Q: The target is the cytoplasmic STAS component of the ABC transporter maintaining outer membrane lipid asymmetry.

Target sequence: MSESLSWMQTGDTLALSGELDQDVLLPLWEMREEAVKGITCIDLSRVSRVDTGGLALLLHLIDLAKKQGNNVTLQG

Starting minibinder: SYSLKEIEQIIKIIVIALILSGDYSDRNILEIIRIGKYFFKGEDSELVRRAFLKLGEEILANRPELLERFKKAVDIVFAEN

Folding the sequences together gives this model.
Amino acid sequence: MSESLSWMQTGDTLALSGELDQDVLLPLWEMREEAVKGITCIDLSRVSRVDTGGLALLLHLIDLAKKQGNNVTLQG
Amino acid sequence: SYSLKEIEQIIKIIVIALILSGDYSDRNILEIIRIGKYFFKGEDSELVRRAFLKLGEEILANRPELLERFKKAVDIVFAEN
């Protein structure tokens, strides 16, 4: 079946896994402020596909982290 | 607002997102660039446009047909108002 999007905070890194895709992004969207709390790095190494909805979410997460006073780097 | 270093880092992500999309149609290329332009709407438009061209050349260097279409799409998007 279709791969879902999941995420995990490990220390100051938010690791995303699966497809960053408009069809599966809603759970991360709803938890977005908690997901980026204290985060300085977003790890995309386990992301297999990104569509334009997923890109919009990703950019929003980066902006939310910056509003919390954190500059976020990306890896992967 | 974002520093130049931050703008370039984020635009690198946008170009990589095009690759991860697997969709190299002109429509998708334009939409990705539009998303980036809107994200940076509070920044100097010419600075952002040049960063798109720079990062496109860096990341898509080994895909010359895609790079040319990407550069054309950047010019189209940044000519819109």

A: Every structure and binding effect here is predicted by a model, not measured.

Q: The first step mutates binder Tyr2 to Ala and Ile32 to Tyr. What happens?

A: Tyr2 hydrogen-bonds to target Asp63 and rests against Lys66, while binder Ile32 meets target Leu55. The pair is predicted to be strongly deleterious, and no reliable pose emerges. Losing one ring or crowding the interface with another could be responsible.

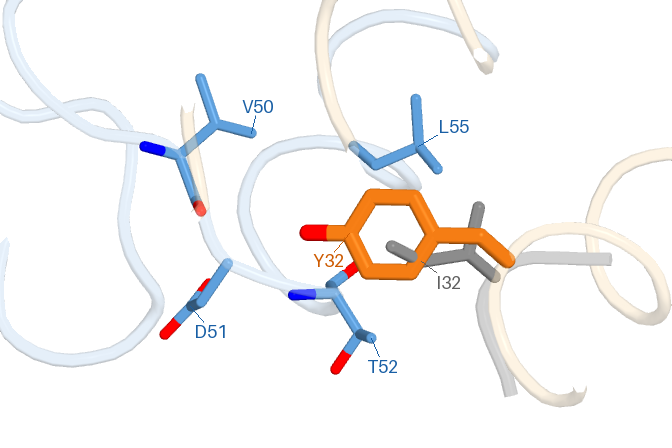
Binder Ile32 to Tyr near target Thr52 and Leu55, with the old side chain gray, the new one orange and target residues blue. Each close-up shows one of several predicted models, with close polar atoms joined by dashes; some don't hold up in repeat predictions, and the text doesn't count them.

Q: What about Ala17 to Arg with Phe39 to Gln?

A: Ala17 touches target Leu55, and Phe39 covers target Leu59 and Asp63. This variant is predicted to bind far more weakly. Its placement is uncertain, but polar side chains probably suit those leucines poorly.

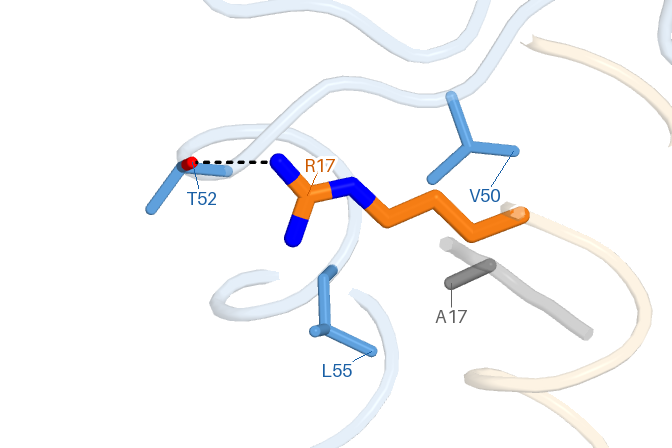
Ala17 to Arg beside target Val50, Thr52 and Leu55.

Q: And Glu6 to Lys, Gln9 to Leu, Ala17 to Phe and Ser21 to Ala?

A: Glu6 forms a salt bridge with target Lys66, and Ala17 meets target Leu55. Gln9 grazes target Thr73 and Leu74, as Ser21 does target Arg49 and Val50. The predicted effect is strongly negative, with no dependable pose. Charge repulsion at position 6 and crowding at 17 are plausible causes.

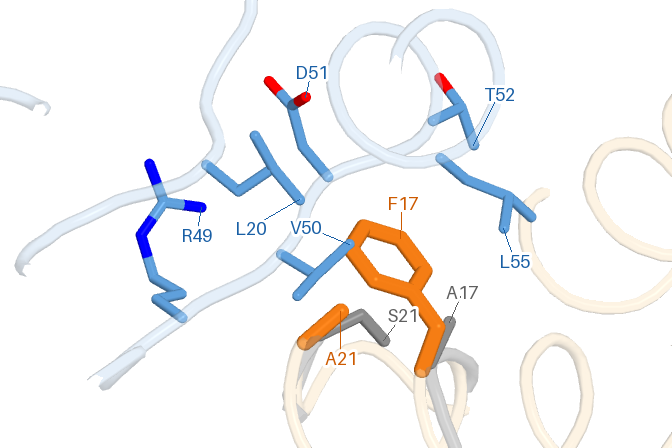
Ala17 to Phe and Ser21 to Ala, overlaid on the earlier pose near target Arg49, Val50 and Leu55.

Q: How do Leu20 to Phe and Ile35 to Lys fare?

A: Leu20 contacts target Val50 and shares a backbone hydrogen bond with it; Ile35 lies against target Thr52 and Leu55. The step is predicted to be deleterious. Phe20 keeps both interactions, but Lys35 trades target Leu55 for Ala56, suggesting a loss of hydrophobic packing.

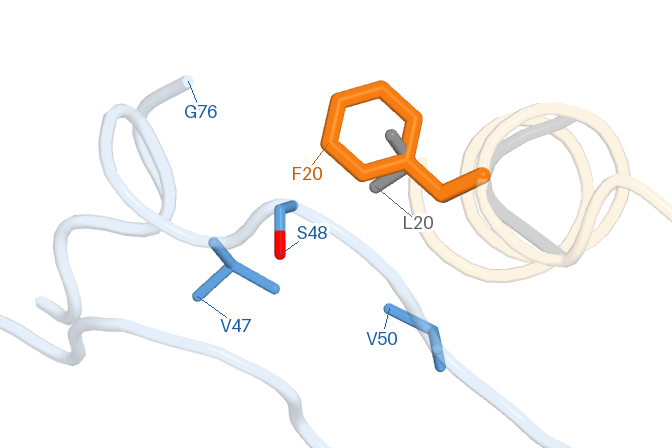
Leu20 to Phe near target Val47 and Val50.

Q: What of Tyr2 to Arg, Glu31 to Lys, Ile32 to Val and Phe39 to Val?

A: Tyr2 and Glu31 hydrogen-bond to target Asp63 and Thr52 respectively, while Ile32 and Phe39 cover target Leu55 and Leu59. Predicted binding is much weaker. The binder cannot be placed reliably, so contacts cannot identify a cause.

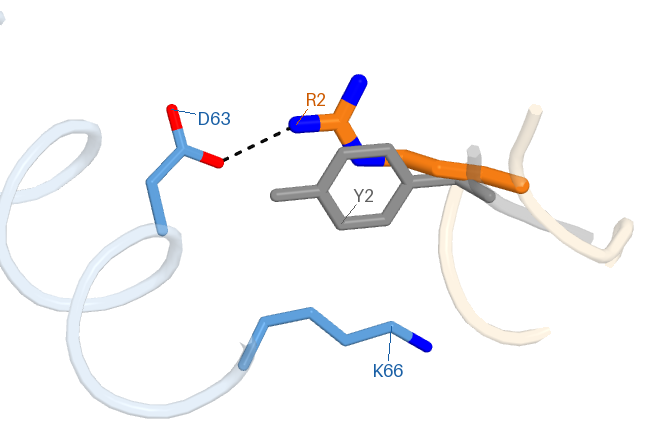
Tyr2 to Arg beside target Asp63 and Lys66.

Q: What follows from Ile13 to Val and Phe39 to Arg?

A: Ile13 touches target Leu74, and Phe39 target Leu59 and Asp63. The predicted effect is strongly negative. Yet Val13 reaches target Leu58, Leu59 and Leu74, and Arg39 keeps target Leu59 while forming a salt bridge with Asp63. That bridge may be a poor substitute for an aromatic ring.

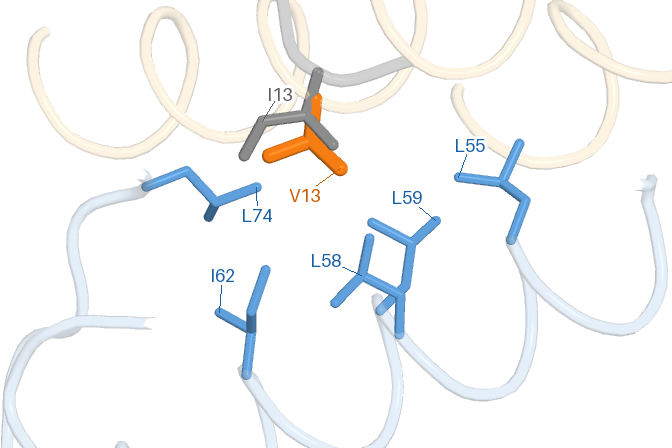
Ile13 to Val among target Leu58, Leu59 and Leu74.

Q: And Tyr2 to Trp with the binder's own Leu55 to Ile?

A: Tyr2 engages target Asp63 and Lys66; binder Leu55, in helix 3, has no stable target contact. The step is predicted to be beneficial and becomes the working design. Trp2 gives up the hydrogen bond but spans target Ile62, Asp63 and Lys66, and binder Glu6 gains a hydrogen bond to target Asn71. The broader ring may help, though neither mutation is tested alone.

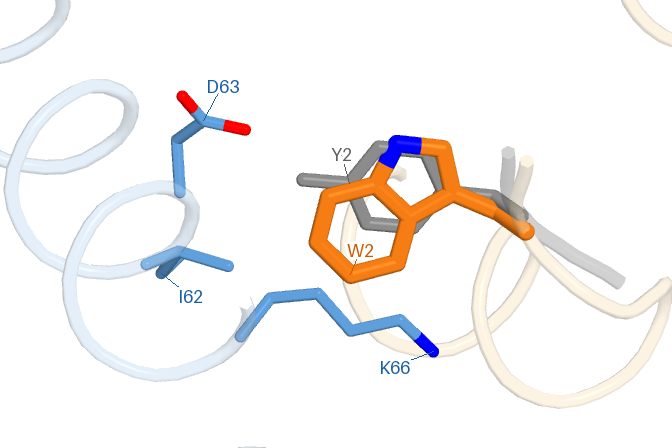
Tyr2 to Trp beside target Ile62, Asp63 and Lys66.

Q: What about Gln9 to Glu and Ile32 to Phe?

A: Gln9, in helix 1, skims target Thr73 and Leu74; Ile32, in helix 2, meets target Leu55. This variant is predicted to bind more tightly, and both mutations carry forward. Glu9 settles against target Thr73, and Phe32 covers target Asp51, Thr52 and Leu55. These gains apparently outweigh losing Ala17's contact with target Leu55 and Leu20's backbone bond to target Val50.

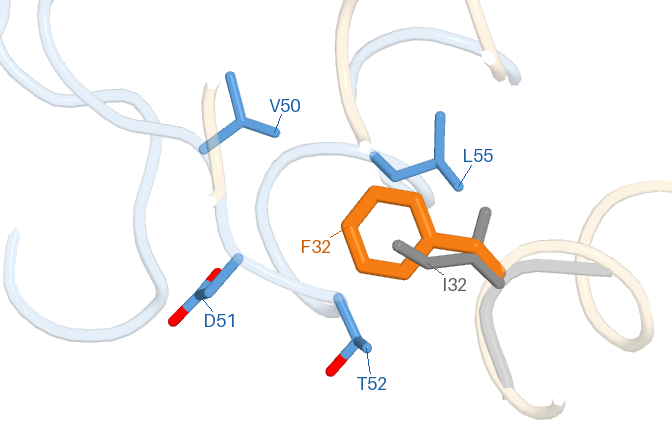
Ile32 to Phe near target Asp51, Thr52 and Leu55.

Q: How do Val15 to Ile and Ile59 to Val compare?

A: Neither binder residue steadily touches the target. The pair is predicted to be neutral and is not kept. The replacements also lack steady contacts, and although binder Ile13 gains target Ile62 and binder Ile16 gains target Leu74, this seems to matter little.

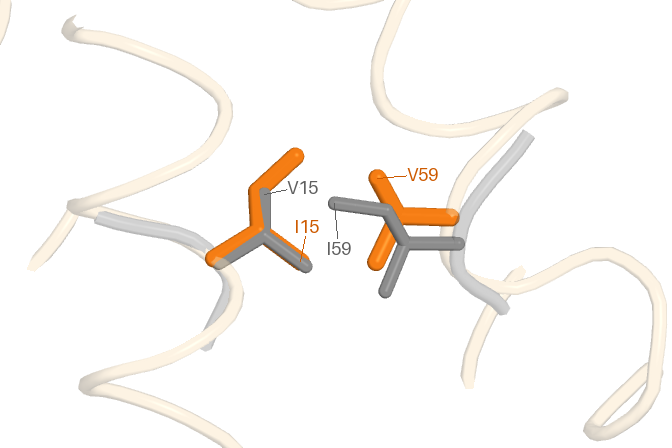
Binder Val15 to Ile and Ile59 to Val, with no target residue close enough to draw.

Q: What happens with Asn28 to Ser and Phe39 to Val?

A: Asn28 brushes target Thr52, while Phe39 lies over target Leu59 and Asp63. The predicted effect is strongly negative. Val39 hardly reaches target Leu59, Ser28 has no lasting contact, and binder Trp2 loses target Ile62 and Asp63. Valine may be too short to support this end of the interface.

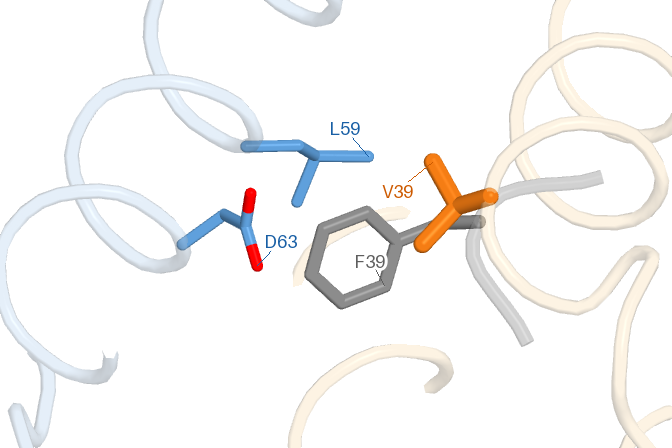
Phe39 to Val beside target Leu59 and Asp63.

Q: And Ser21 to Tyr with Phe32 to Tyr?

A: Ser21 lightly touches target Arg49 and Val50; Phe32 covers target Asp51, Thr52 and Leu55. The variant is predicted to bind far more weakly. Tyr21 lies along target Arg49 to Asp51, and Tyr32 adds a hydrogen bond to target Val50's backbone. However, Glu9 loses target Thr73 and Leu20 loses target Val50, so the added bulk may shift the binder.

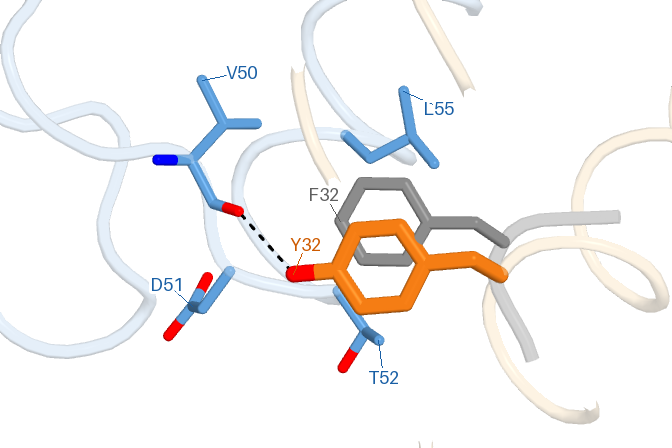
Phe32 to Tyr near target Val50, Asp51, Thr52 and Leu55.

Q: What do Leu20 to Arg and Phe39 to Arg do?

A: Leu20 sits against target Val47 and Val50, and Phe39 against target Leu59 and Asp63. The mutations are predicted to be strongly deleterious. Arg20 hydrogen-bonds to the target backbone at Leu44, Val47 and Gly76, and Arg39 pairs with target Asp63, but Trp2 loses its packing. The polar bonds probably fail to repay the cost of partly burying charges.

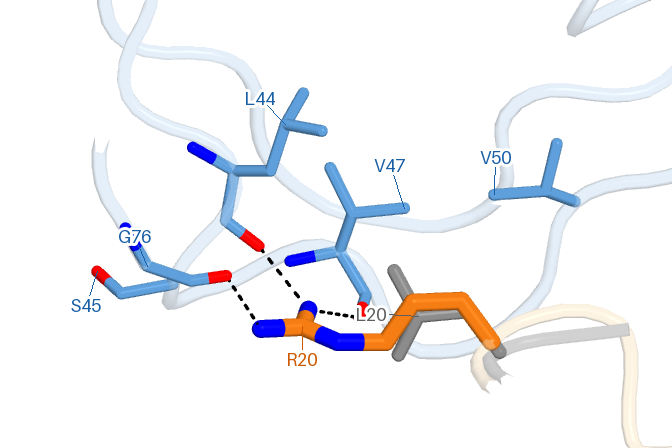
Leu20 to Arg among target Leu44, Val47, Val50 and Gly76.

Q: What about Glu9 to Lys and Glu31 to Ala?

A: These glutamates contact target Thr73 and Thr52 respectively. The predicted effect is negative. Each replacement only grazes its threonine, suggesting that one or both contacts contribute.

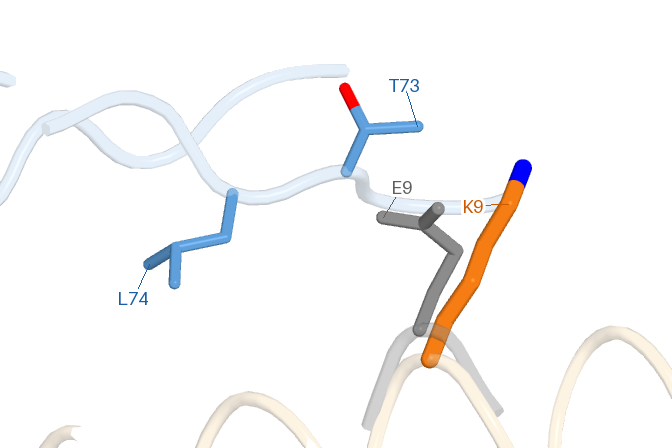
Glu9 to Lys near target Thr73 and Leu74.

Q: And Trp2 to Asp, Ile16 to Trp, Leu20 to Glu and Glu31 to Thr?

A: Trp2 spans target Ile62, Asp63 and Lys66, and Ile16 skims target Leu74. Leu20 meets target Val47 and Val50, and Glu31 target Thr52. Much weaker binding is predicted, without a trustworthy pose. Replacing hydrophobic contacts with acids is a likely contributor.

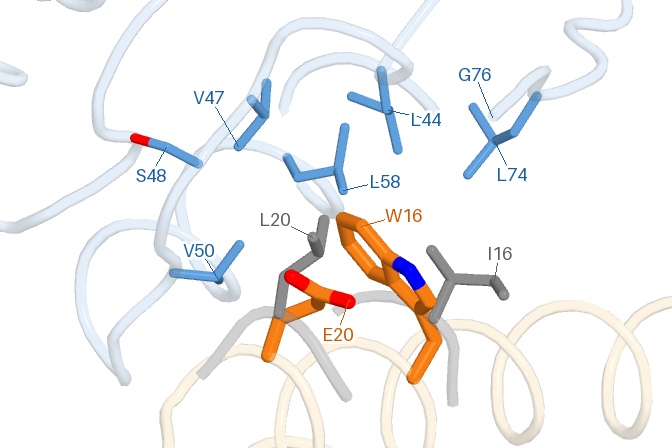
Leu20 to Glu and Ile16 to Trp near target Val47, Val50 and Leu74.

Q: How about Ile10 to Thr, Ile16 to Val, Ile19 to Glu and Glu57 to Arg?

A: Ile10 rests on target Ile62 and Ile16 grazes target Leu74; the others have no steady target contact. The set is predicted to be beneficial and joins the working design. Thr10 only brushes the target and Trp2 loses target Asp63, but Val16, Ile13 and Leu20 now fit against target Leu74, Ile62 and Leu44 respectively. Smaller side chains may let helix 1 seat better, though no single mutation can be credited.

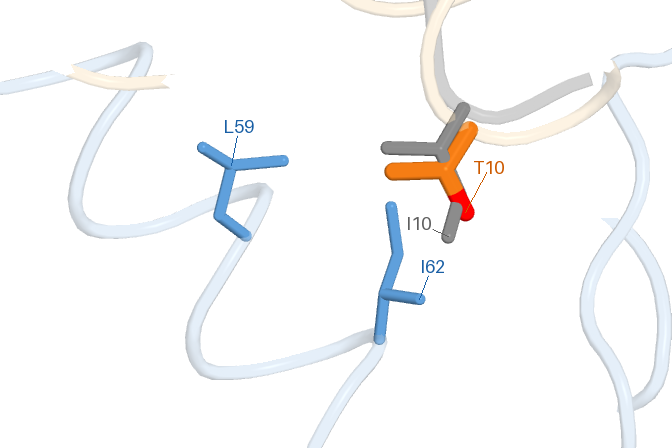
Ile10 to Thr beside target Leu59 and Ile62.

Q: What comes of Ser1 to Thr, Ile13 to Leu, Ala17 to Glu and Ile35 to Gln?

A: Ser1's backbone hydrogen-bonds to target Lys66. Ile13 touches target Ile62 and Leu74, Ala17 target Val50, and Ile35 target Thr52 and Leu55. The predicted effect is strongly negative. Gln35 bonds to the target backbone, but Glu17 puts a charge against target Val50 and Leu58, which is probably costly. Binder Glu9, Ile14 and Val16 also lose contacts.

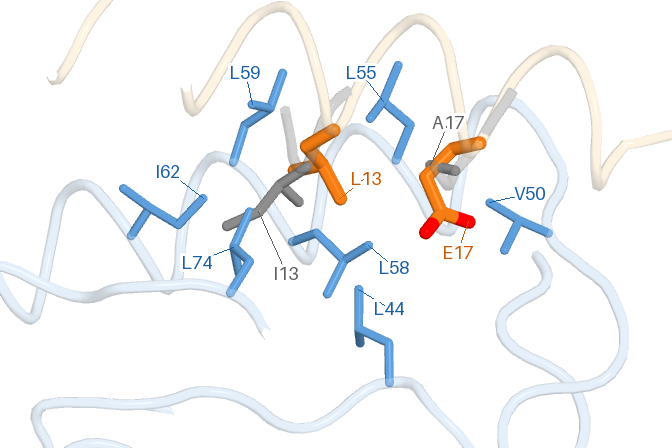
Ile13 to Leu and Ala17 to Glu near target Val50, Leu58 and Leu74.

Q: And Leu20 to Val with Phe32 to Tyr?

A: Leu20 contacts target Leu44, Val47 and Val50; Phe32 covers target Asp51, Thr52 and Leu55. The step is predicted to be neutral, so the working design stands. Val20 exchanges target Leu44 for Arg49, and Tyr32 retains target Thr52 and Leu55. This hints that Tyr21 was the greater burden in the earlier tyrosine pair, although the background differs.

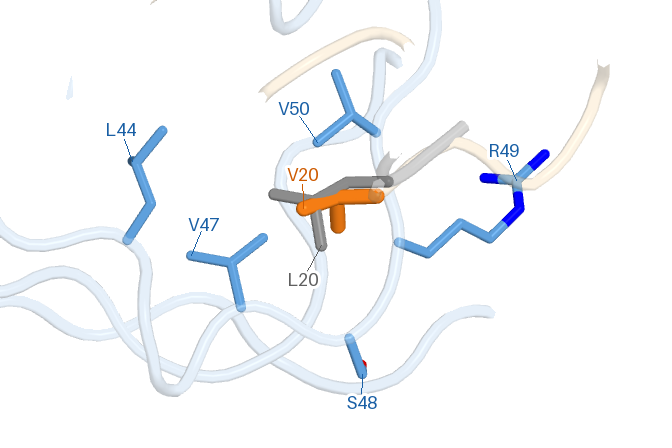
Leu20 to Val near target Leu44, Val47, Arg49 and Val50.

Q: What about Glu6 to His and Ala17 to Lys?

A: Glu6 has a salt bridge to target Lys66 and a hydrogen bond to Asn71, while Ala17 touches target Val50. The variant is predicted to bind far more weakly, and its pose is unresolved. Losing the acid could matter, as could forcing a long, charged side chain into a nonpolar site.

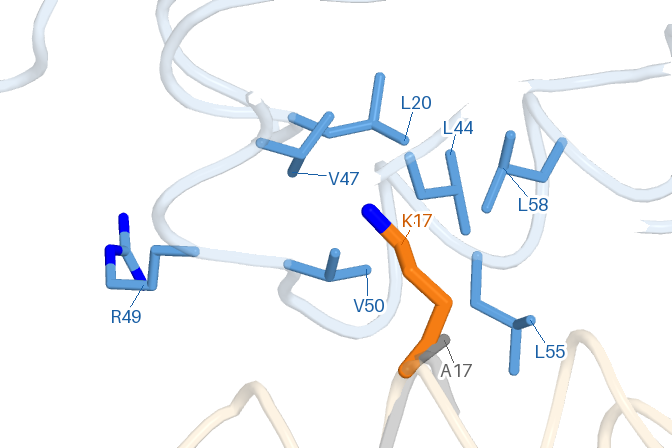
Ala17 to Lys, overlaid on the earlier pose near target Val50, Leu55 and Leu58.

Q: Which design is best overall, and what does this target want?

A: The best carries Tyr2 to Trp, Gln9 to Glu, Ile10 to Thr, Ile16 to Val, Ile19 to Glu, Ile32 to Phe, Leu55 to Ile and Glu57 to Arg. It is predicted to bind far more tightly than the start, with a confidently modelled interface.

Final sequence: SWSLKEIEETIKIIVVALELSGDYSDRNILEFIRIGKYFFKGEDSELVRRAFLKIGREILANRPELLERFKKAVDIVFAEN

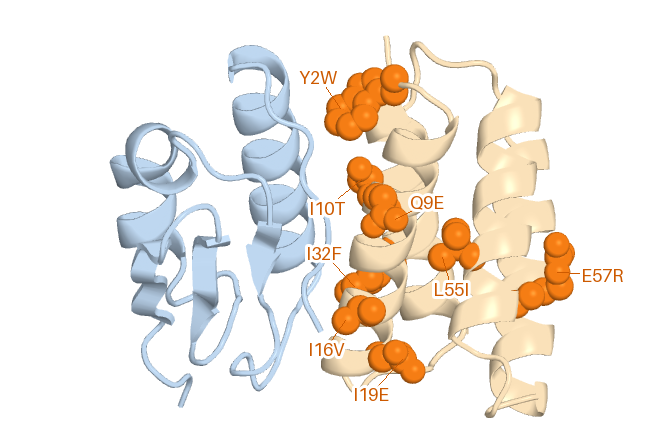
The final complex, with the target pale blue, the binder pale orange and mutated side chains as orange spheres.

A: The predictions favor a hydrophobic binder face. On helix 1, aliphatic Ile13, Ile14 and Val16 cover target Leu55, Leu59, Ile62 and Leu74, while small Ala17 and nonpolar Leu20 meet the region around target Val50. On helix 2, they favor an aromatic at 32 and Ile35 over target Thr52 and Leu55, with Phe39 over target Leu59. At the edges, Trp2 and acidic Glu6 engage target Lys66, and Glu9 and Glu31 meet the target's threonines.

Variants that enlarge Ala17, replace Phe39, or put polar or charged side chains at binder positions 20 or 35 are disfavored, even when they add hydrogen bonds or salt bridges. Because the mutations come in groups, each positional preference remains an inference.